# Editing a nanobody against a dynein light chain

The target is a dynein light chain from Benincaseae.

Target sequence: MNLESRRTTNHPPPSIVKTESTDDRKPSSPSPLSKKIVIKSADMFTDMQKEAIDAAIAAFEKHSVEKDIAEQIKKEFDKNHGPTWHCIVGRNFGSYVTHETNHFVYFYLDQKAILLFKSG

Starting nanobody, numbered sequentially along the chain: EVQLVESGGGLVQPGGSLRLSCAASGGTIISFRVGWFRQAPGKEREFVAAIYVYWEDTAYADSVKGRFTISADNSKNTAYLQMNSLKPEDTAVYYCAKIRFRKVEDWGQGTLVTVSS

Folding the sequences together gives this model.
């Protein structure tokens, strides 16, 4: 996936726990319903990144259609942080966006990519 | 809507320990921040502790730091509050809460903790 942004930060939050750092072994022993989050790129405060991840987990539990998932995440962020947010959910997409400073996150939840940013 | 059920309350002597449980259904605890609040008779409900379960990121009220520990078990969809070195002023009904965007969205029914000699 090729993701470009004018204000992408390259400093992931220090609280991210890399599950693979202890061993290279596959995570077959943990709960099969575990969520695996990988933040690929962020220009966003750590608390807001955590809110975005929470919103994504909740949306995936409620919906199976990626468009409905993206809609729920975007609407929650518009409501709680003001408009205008944009959200894209999928497995393979290219993107090129401009975003407001401190209002961009791109992450994977399991095998799904979530792009969430504020512009407008 | 998430349903939260607290358990583990009871009568304990000063200096004693209790572990409260908050079992969640209708949603996974890794998708929200779990909080504990308490309300003593005649007082306002006050914050005790909270955890972002996925990140294991915790926060505590000053009055309980060092004595209380919040944790979670994702396989049981349950959060816990380990309360050590209990004091009479810890006597209250303890409520579990679902927190999103710094707002409580759902409350449990509460479990009574009485600390008395």
């Amino acid at each position: 996936m090729n993701l470009e942004s004018r204000r992408t930060t390259n400093h992931p939050p220090p609280s991210i726990v890399k599950t693979e750092s202890t061993d290279d072994r596959k995570p077959s022993s943990p709960s099969p319903l575990s969520k695996k989050i990988v933040i690929k790129s962020a220009d966003m405060f750590t608390d807001m990144q955590k809110e975005a991840i929470d919103a994504a987990i909740a949306a995936f539990e409620k919906h199976s259609v990626e468009k409905d998932i993206a809609e729920q995440i975007k609407k929650e962020f518009d409501k709680n942080h003001g408009p205008t947010w944009h959200c894209i959910v999928g497995r393979n997409f290219g993107s090129y966006v401009t975003h407001e400073t401190n209002h961009f996150v791109y992450f994977y939840l399991d095998q799904k990519a979530i792009l969430l940013f504020k512009s407008g | 809507e998430v349903q939260l059920v607290e358990s583990g309350g009871g009568l304990v002597q000063p200096g004693g320990s209790l572990r409260l449980s908050c079992a969640a259904s209708g949603g996974t605890i890794i998708s929200f921040r779990v909080g504990w609040f308490r309300q003593a008779p005649g007082k306002e409900r006050e914050f005790v502790a909270a955890i972002y379960v996925y990140w294991e990121d915790t926060a505590y009220a000053d009055s309980v730091k060092g004595r209380f520990t919040i944790s979670a078990d994702n396989s049981k969809n349950t959060a816990y509050l380990q309360m050590n070195s209990l004091k009479p002023e810890d006597t209250a009904v303890y409520y579990c809460a679902k927190i999103r965007f710094r707002k409580v969205e759902d409350w449990g029914q509460g479990t009574l903790v009485t600390v008395s000699s």

Every structure and binding outcome here is a computer prediction, and none comes from an experiment.

## T28A/W55I

The binder's T28, in CDR1, rests against target E61, while W55, in CDR2, lies against target K50 and I53. With both made smaller, the variant is predicted to bind far worse, and the starting design remains the baseline.

The model cannot place it reliably. Losing the broad tryptophan ring is a plausible cause, though the edits cannot be separated.

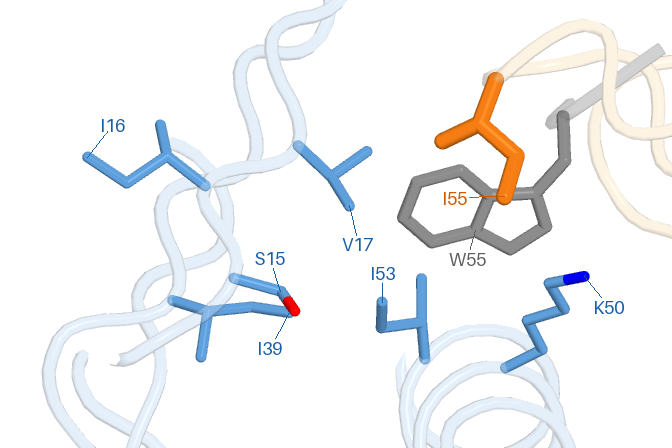
W55I near target K50 and I53, with the old side chain gray, the new one orange and target residues blue. Each close-up shows one of several predicted models, with close polar atoms joined by dashes; a bond that most other predictions lack is treated as absent in the text.

## Y54L/R102G

Binder Y54, in CDR2, touches target I37, and R102, in CDR3, forms a salt bridge with target D47. The variant is superior by the score and becomes the baseline.

The pose shifts, with L54 still against I37 and G102 making no lasting contact. Leucine may suit its greasy neighbor, or glycine may let CDR3 relax. Either way, the D47 bridge appears dispensable.

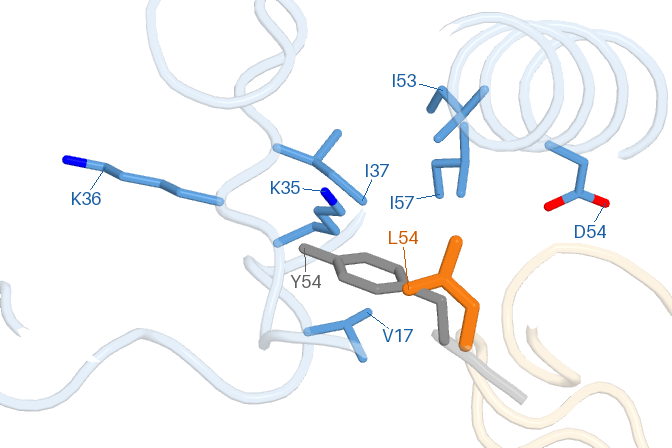
Y54L beside target I37, I53 and I57.

## W55K

Binder W55, which covers target K50 and I53, now changes alone. The lysine variant is far less likely to bind, by the model, and is dropped.

No dependable pose emerges. Lysine brings positive charge toward K50 and, like the earlier isoleucine, lacks a flat ring, which suggests that this patch needs a broad surface.

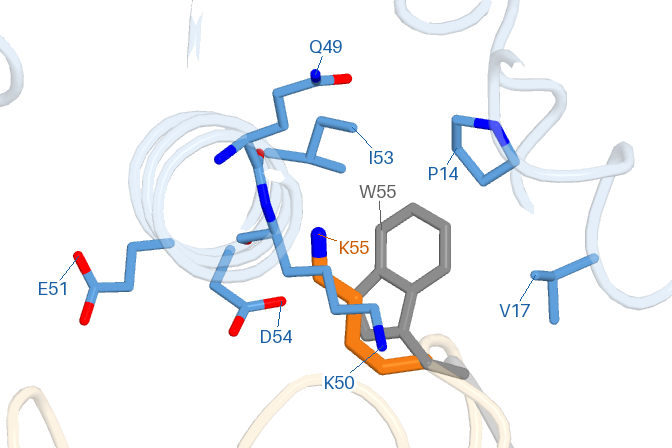
W55K, overlaid on the earlier pose, near target K50, I53 and D54.

## L54K

This edit puts a charge on the CDR2 side chain that touches target I37. Predicted binding is far worse, so leucine stays.

The model finds no convincing placement. An amine probably gives up water here and gets little back from a hydrophobic neighbor.

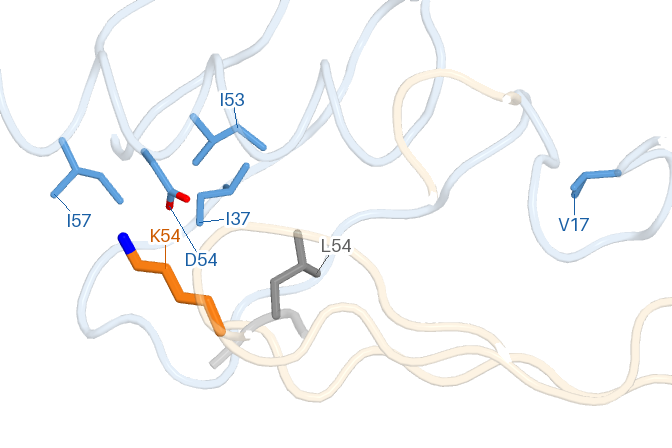
L54K near target I37, I53 and I57.

## Y52H

Binder Y52, in CDR2, leans on target K50 and D54 and hydrogen bonds to the latter. The histidine variant is predicted to bind far better and takes over as the baseline.

H52 keeps both the bond and the close fit with D54 but no longer touches K50. The smaller ring may meet the aspartate with less crowding, although the contacts alone do not explain so large a gain.

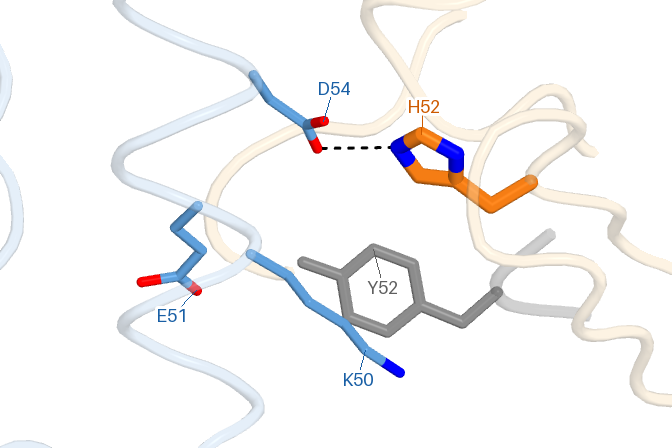
Y52H beside target K50, E51 and D54.

## S31R/R100Y

In CDR1, the binder's S31 touches target I57. In CDR3, R100 pairs with the charge of target E76. By the score, the variant is far inferior, and it is set aside.

R31 reaches target A58 and forms a salt bridge with E61, while Y100 lies against E76 and hydrogen bonds to it. But the pose moves, binder T28 loses E61, and H52 loses its snug fit against target D54. The new contacts seem to come at the expense of better ones.

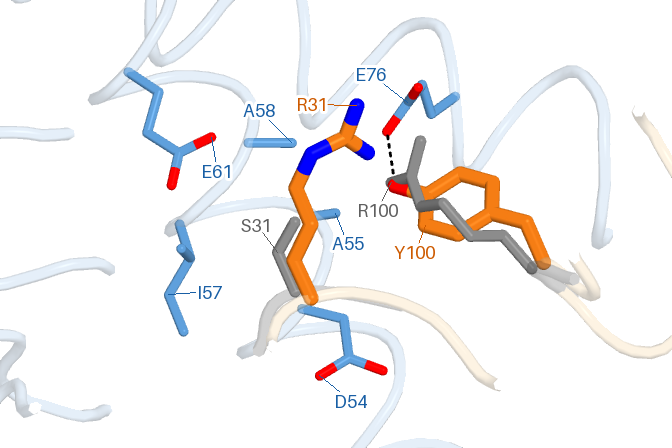
S31R/R100Y with target I57, A58, E61 and E76.

## G27P/L54R

Binder G27, in CDR1, only grazes target E61, and L54 sits against target I37. The variant is less likely to bind, by the model, leaving the baseline unchanged.

R54 trades I37 for a salt bridge with target D54, and P27 has no stable partner. In the shifted pose, binder T28 leaves E61 and binder S31 leaves target I57. Arginine may pull the binder out of position, or proline may distort CDR1.

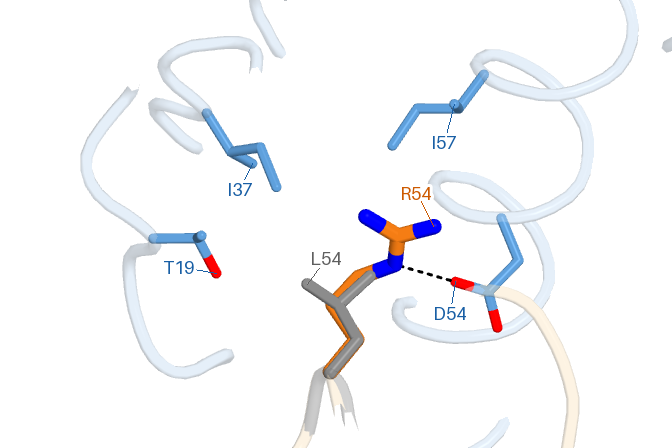
L54R near target I37, D54 and I57, with the old binder overlaid on the new pose.

## T28S

Binder T28 rests on target E61 and hydrogen bonds to it through the backbone. Removing its methyl group leaves the score about level, and the baseline keeps threonine.

S28 loses the packing but retains the bond, so the methyl seems to add little.

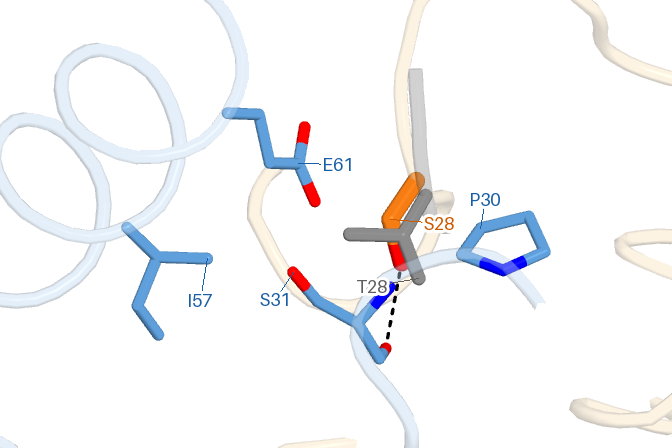
T28S near target I57 and E61.

## V53L/D57E

Both edits lengthen CDR2 side chains. Binder V53 has no regular partner, and D57 forms a salt bridge with target K50. The variant is predicted to bind better, making it the new baseline.

L53 reaches target L33, in a loop, E57 keeps the K50 bridge, and binder S31 gains target A58. Added hydrophobic contact could explain the gain, as could a more comfortable reach to K50.

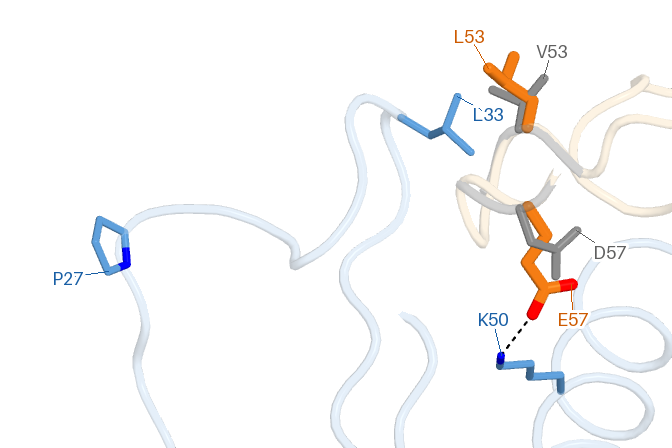
V53L/D57E with target L33 and K50.

## E56P

Binder E56, in CDR2, has no consistent contact with the target. With proline there, the model finds binding about as likely as before, and the edit is not kept.

P56 also stays clear of the target, which may explain the tolerance. Binder I30 picks up target K35, to no evident benefit.

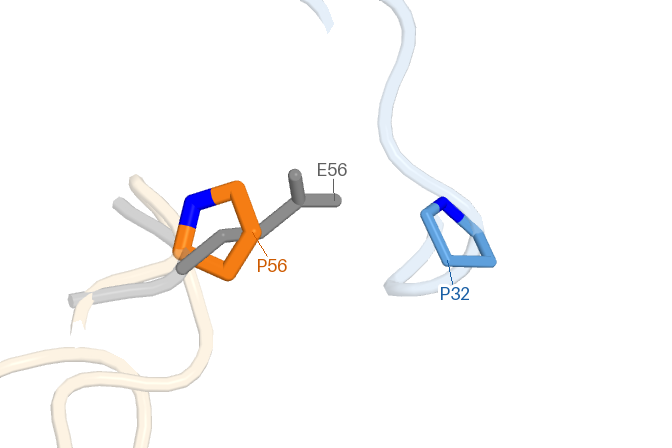
E56P near target P32.

## T28S

On the current baseline, binder T28 still touches target E61 and bonds to it through the backbone. Serine is predicted to bind about equally well, so threonine remains.

The backbone bond survives, and binder I30 gains target K35. That bond again seems to matter more than the methyl.

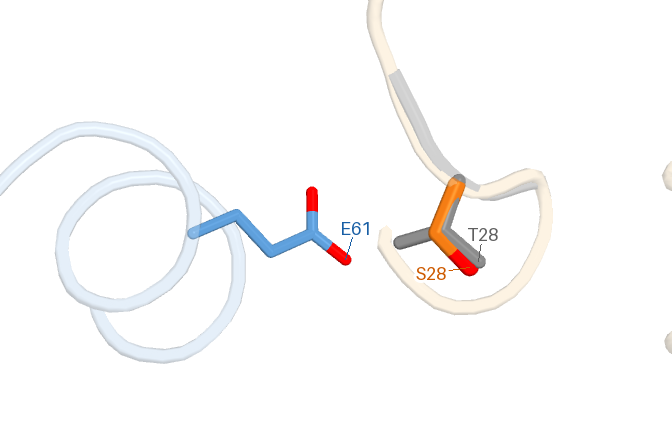
T28S beside target E61, with the old binder overlaid on the new pose.

## S31N/R100K

The binder's S31 fits against target I57 and A58, and R100 bridges to target E76. Although both edits look mild, the variant is far inferior by the score and is discarded.

K100 keeps the salt bridge, and N31 touches target D54 and I57. The pose shifts, however: binder I30 loses target L33 and I57, T28 swaps its backbone bond to E61 for another hydrogen bond, and binder E105 approaches the like-charged E76. Asparagine may be too bulky, or lysine may not reproduce arginine's geometry.

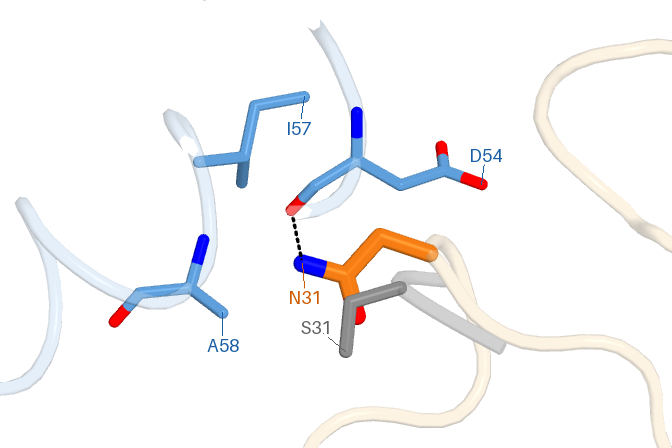
S31N near target D54, I57 and A58, with the old binder overlaid on the new pose.

## I30R/R100M

Binder I30, in CDR1, contacts the hydrophobic target residues L33 and I57, while R100 pairs with target E76. The model rates this variant less likely to bind, and the baseline holds.

R30 turns to target S34 and M100 to target D54. As the pose moves, binder L54 loses L33, binder S31 loses target A58, and binder E105 again nears E76. Lost hydrophobic contact and the lost salt bridge may both contribute.

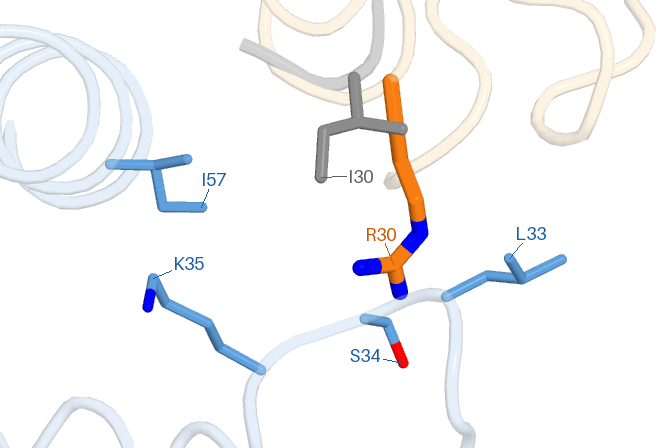
I30R near target L33, S34 and I57.

## T28I/R100N

Binder T28 holds target E61, and R100 holds target E76. With isoleucine and asparagine in their places, predicted binding is far worse, and neither edit is kept.

There is no trustworthy pose to inspect. Asparagine is short and uncharged, so it cannot form the bridge, and isoleucine may crowd E61.

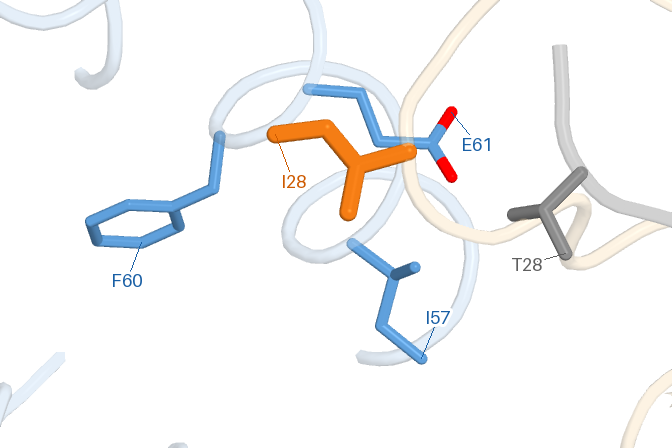
T28I, overlaid on the earlier pose, near target I57, F60 and E61.

## E57W

Binder E57 supplies the negative partner for target K50. Tryptophan makes the variant far inferior by the score, so glutamate stays.

The model settles on no clear arrangement. Both aspartate and glutamate support the bridge, which suggests this position needs an acid, has little room for a large ring, or both.

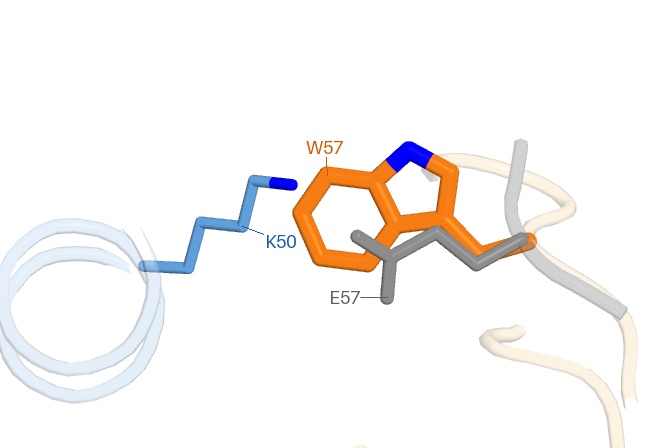
E57W, overlaid on the earlier pose, beside target K50.

## L54Y/K103I

Binder L54 now touches target L33 and I37, and K103, in CDR3, hydrogen bonds to target N80. The variant is predicted to bind worse and is not adopted.

Y54 keeps both neighbors and adds target S28, while I103 only brushes N80. The missing hydrogen bond is a plausible cost, but tyrosine may also fit less well than leucine.

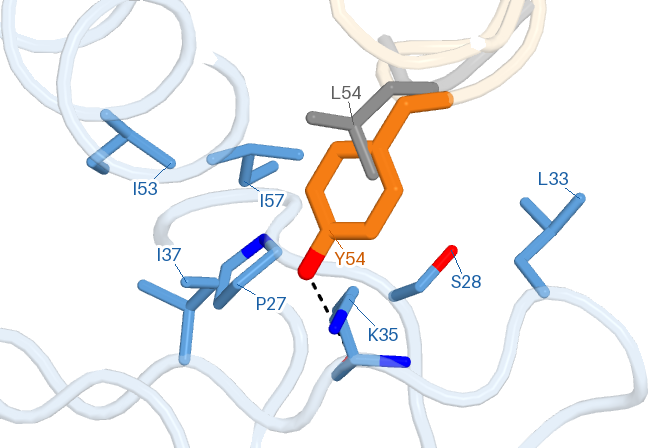
L54Y near target S28, L33 and I37.

## The final design

The best design carries Y52H, V53L, Y54L, D57E and R102G. It is predicted to bind far better than the start, and the model is confident in its interface.

Final sequence: EVQLVESGGGLVQPGGSLRLSCAASGGTIISFRVGWFRQAPGKEREFVAAIHLLWEETAYADSVKGRFTISADNSKNTAYLQMNSLKPEDTAVYYCAKIRFGKVEDWGQGTLVTVSS

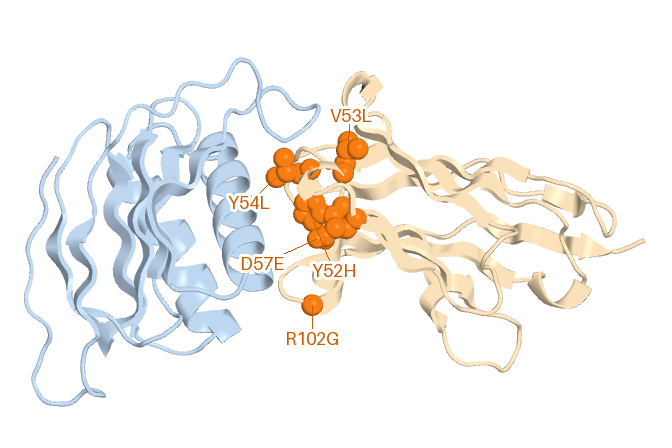
The final complex, with the target pale blue, the binder pale orange and side chains that differ from the start as orange spheres.

## What this target wants

In CDR2, the predictions favor histidine at 52 against target D54, tryptophan at 55 over target K50 and I53, and an acid at 57 paired with K50. Leucines at binder 53 and 54 meet target L33, with 54 also covering I37.

In CDR1, they favor threonine or serine at 28, with a backbone bond to target E61. The hydrophobic I30 and small S31 of the binder lie along target L33, I57 and A58, though neither was edited alone.

In CDR3, the favored design keeps R100 paired with target E76 and K103 bonded to target N80. Every variant replacing either is predicted to bind worse, but each carries a second edit. Binder F101, never varied, nestles among target E51, E76, F77, N80 and H81.

The predictions argue against positive charge at binder 54, losing the ring at 55 and replacing the acid at 57 with bulk. They also discourage gaining a salt bridge at the cost of pulling CDR1 away from the target's helix.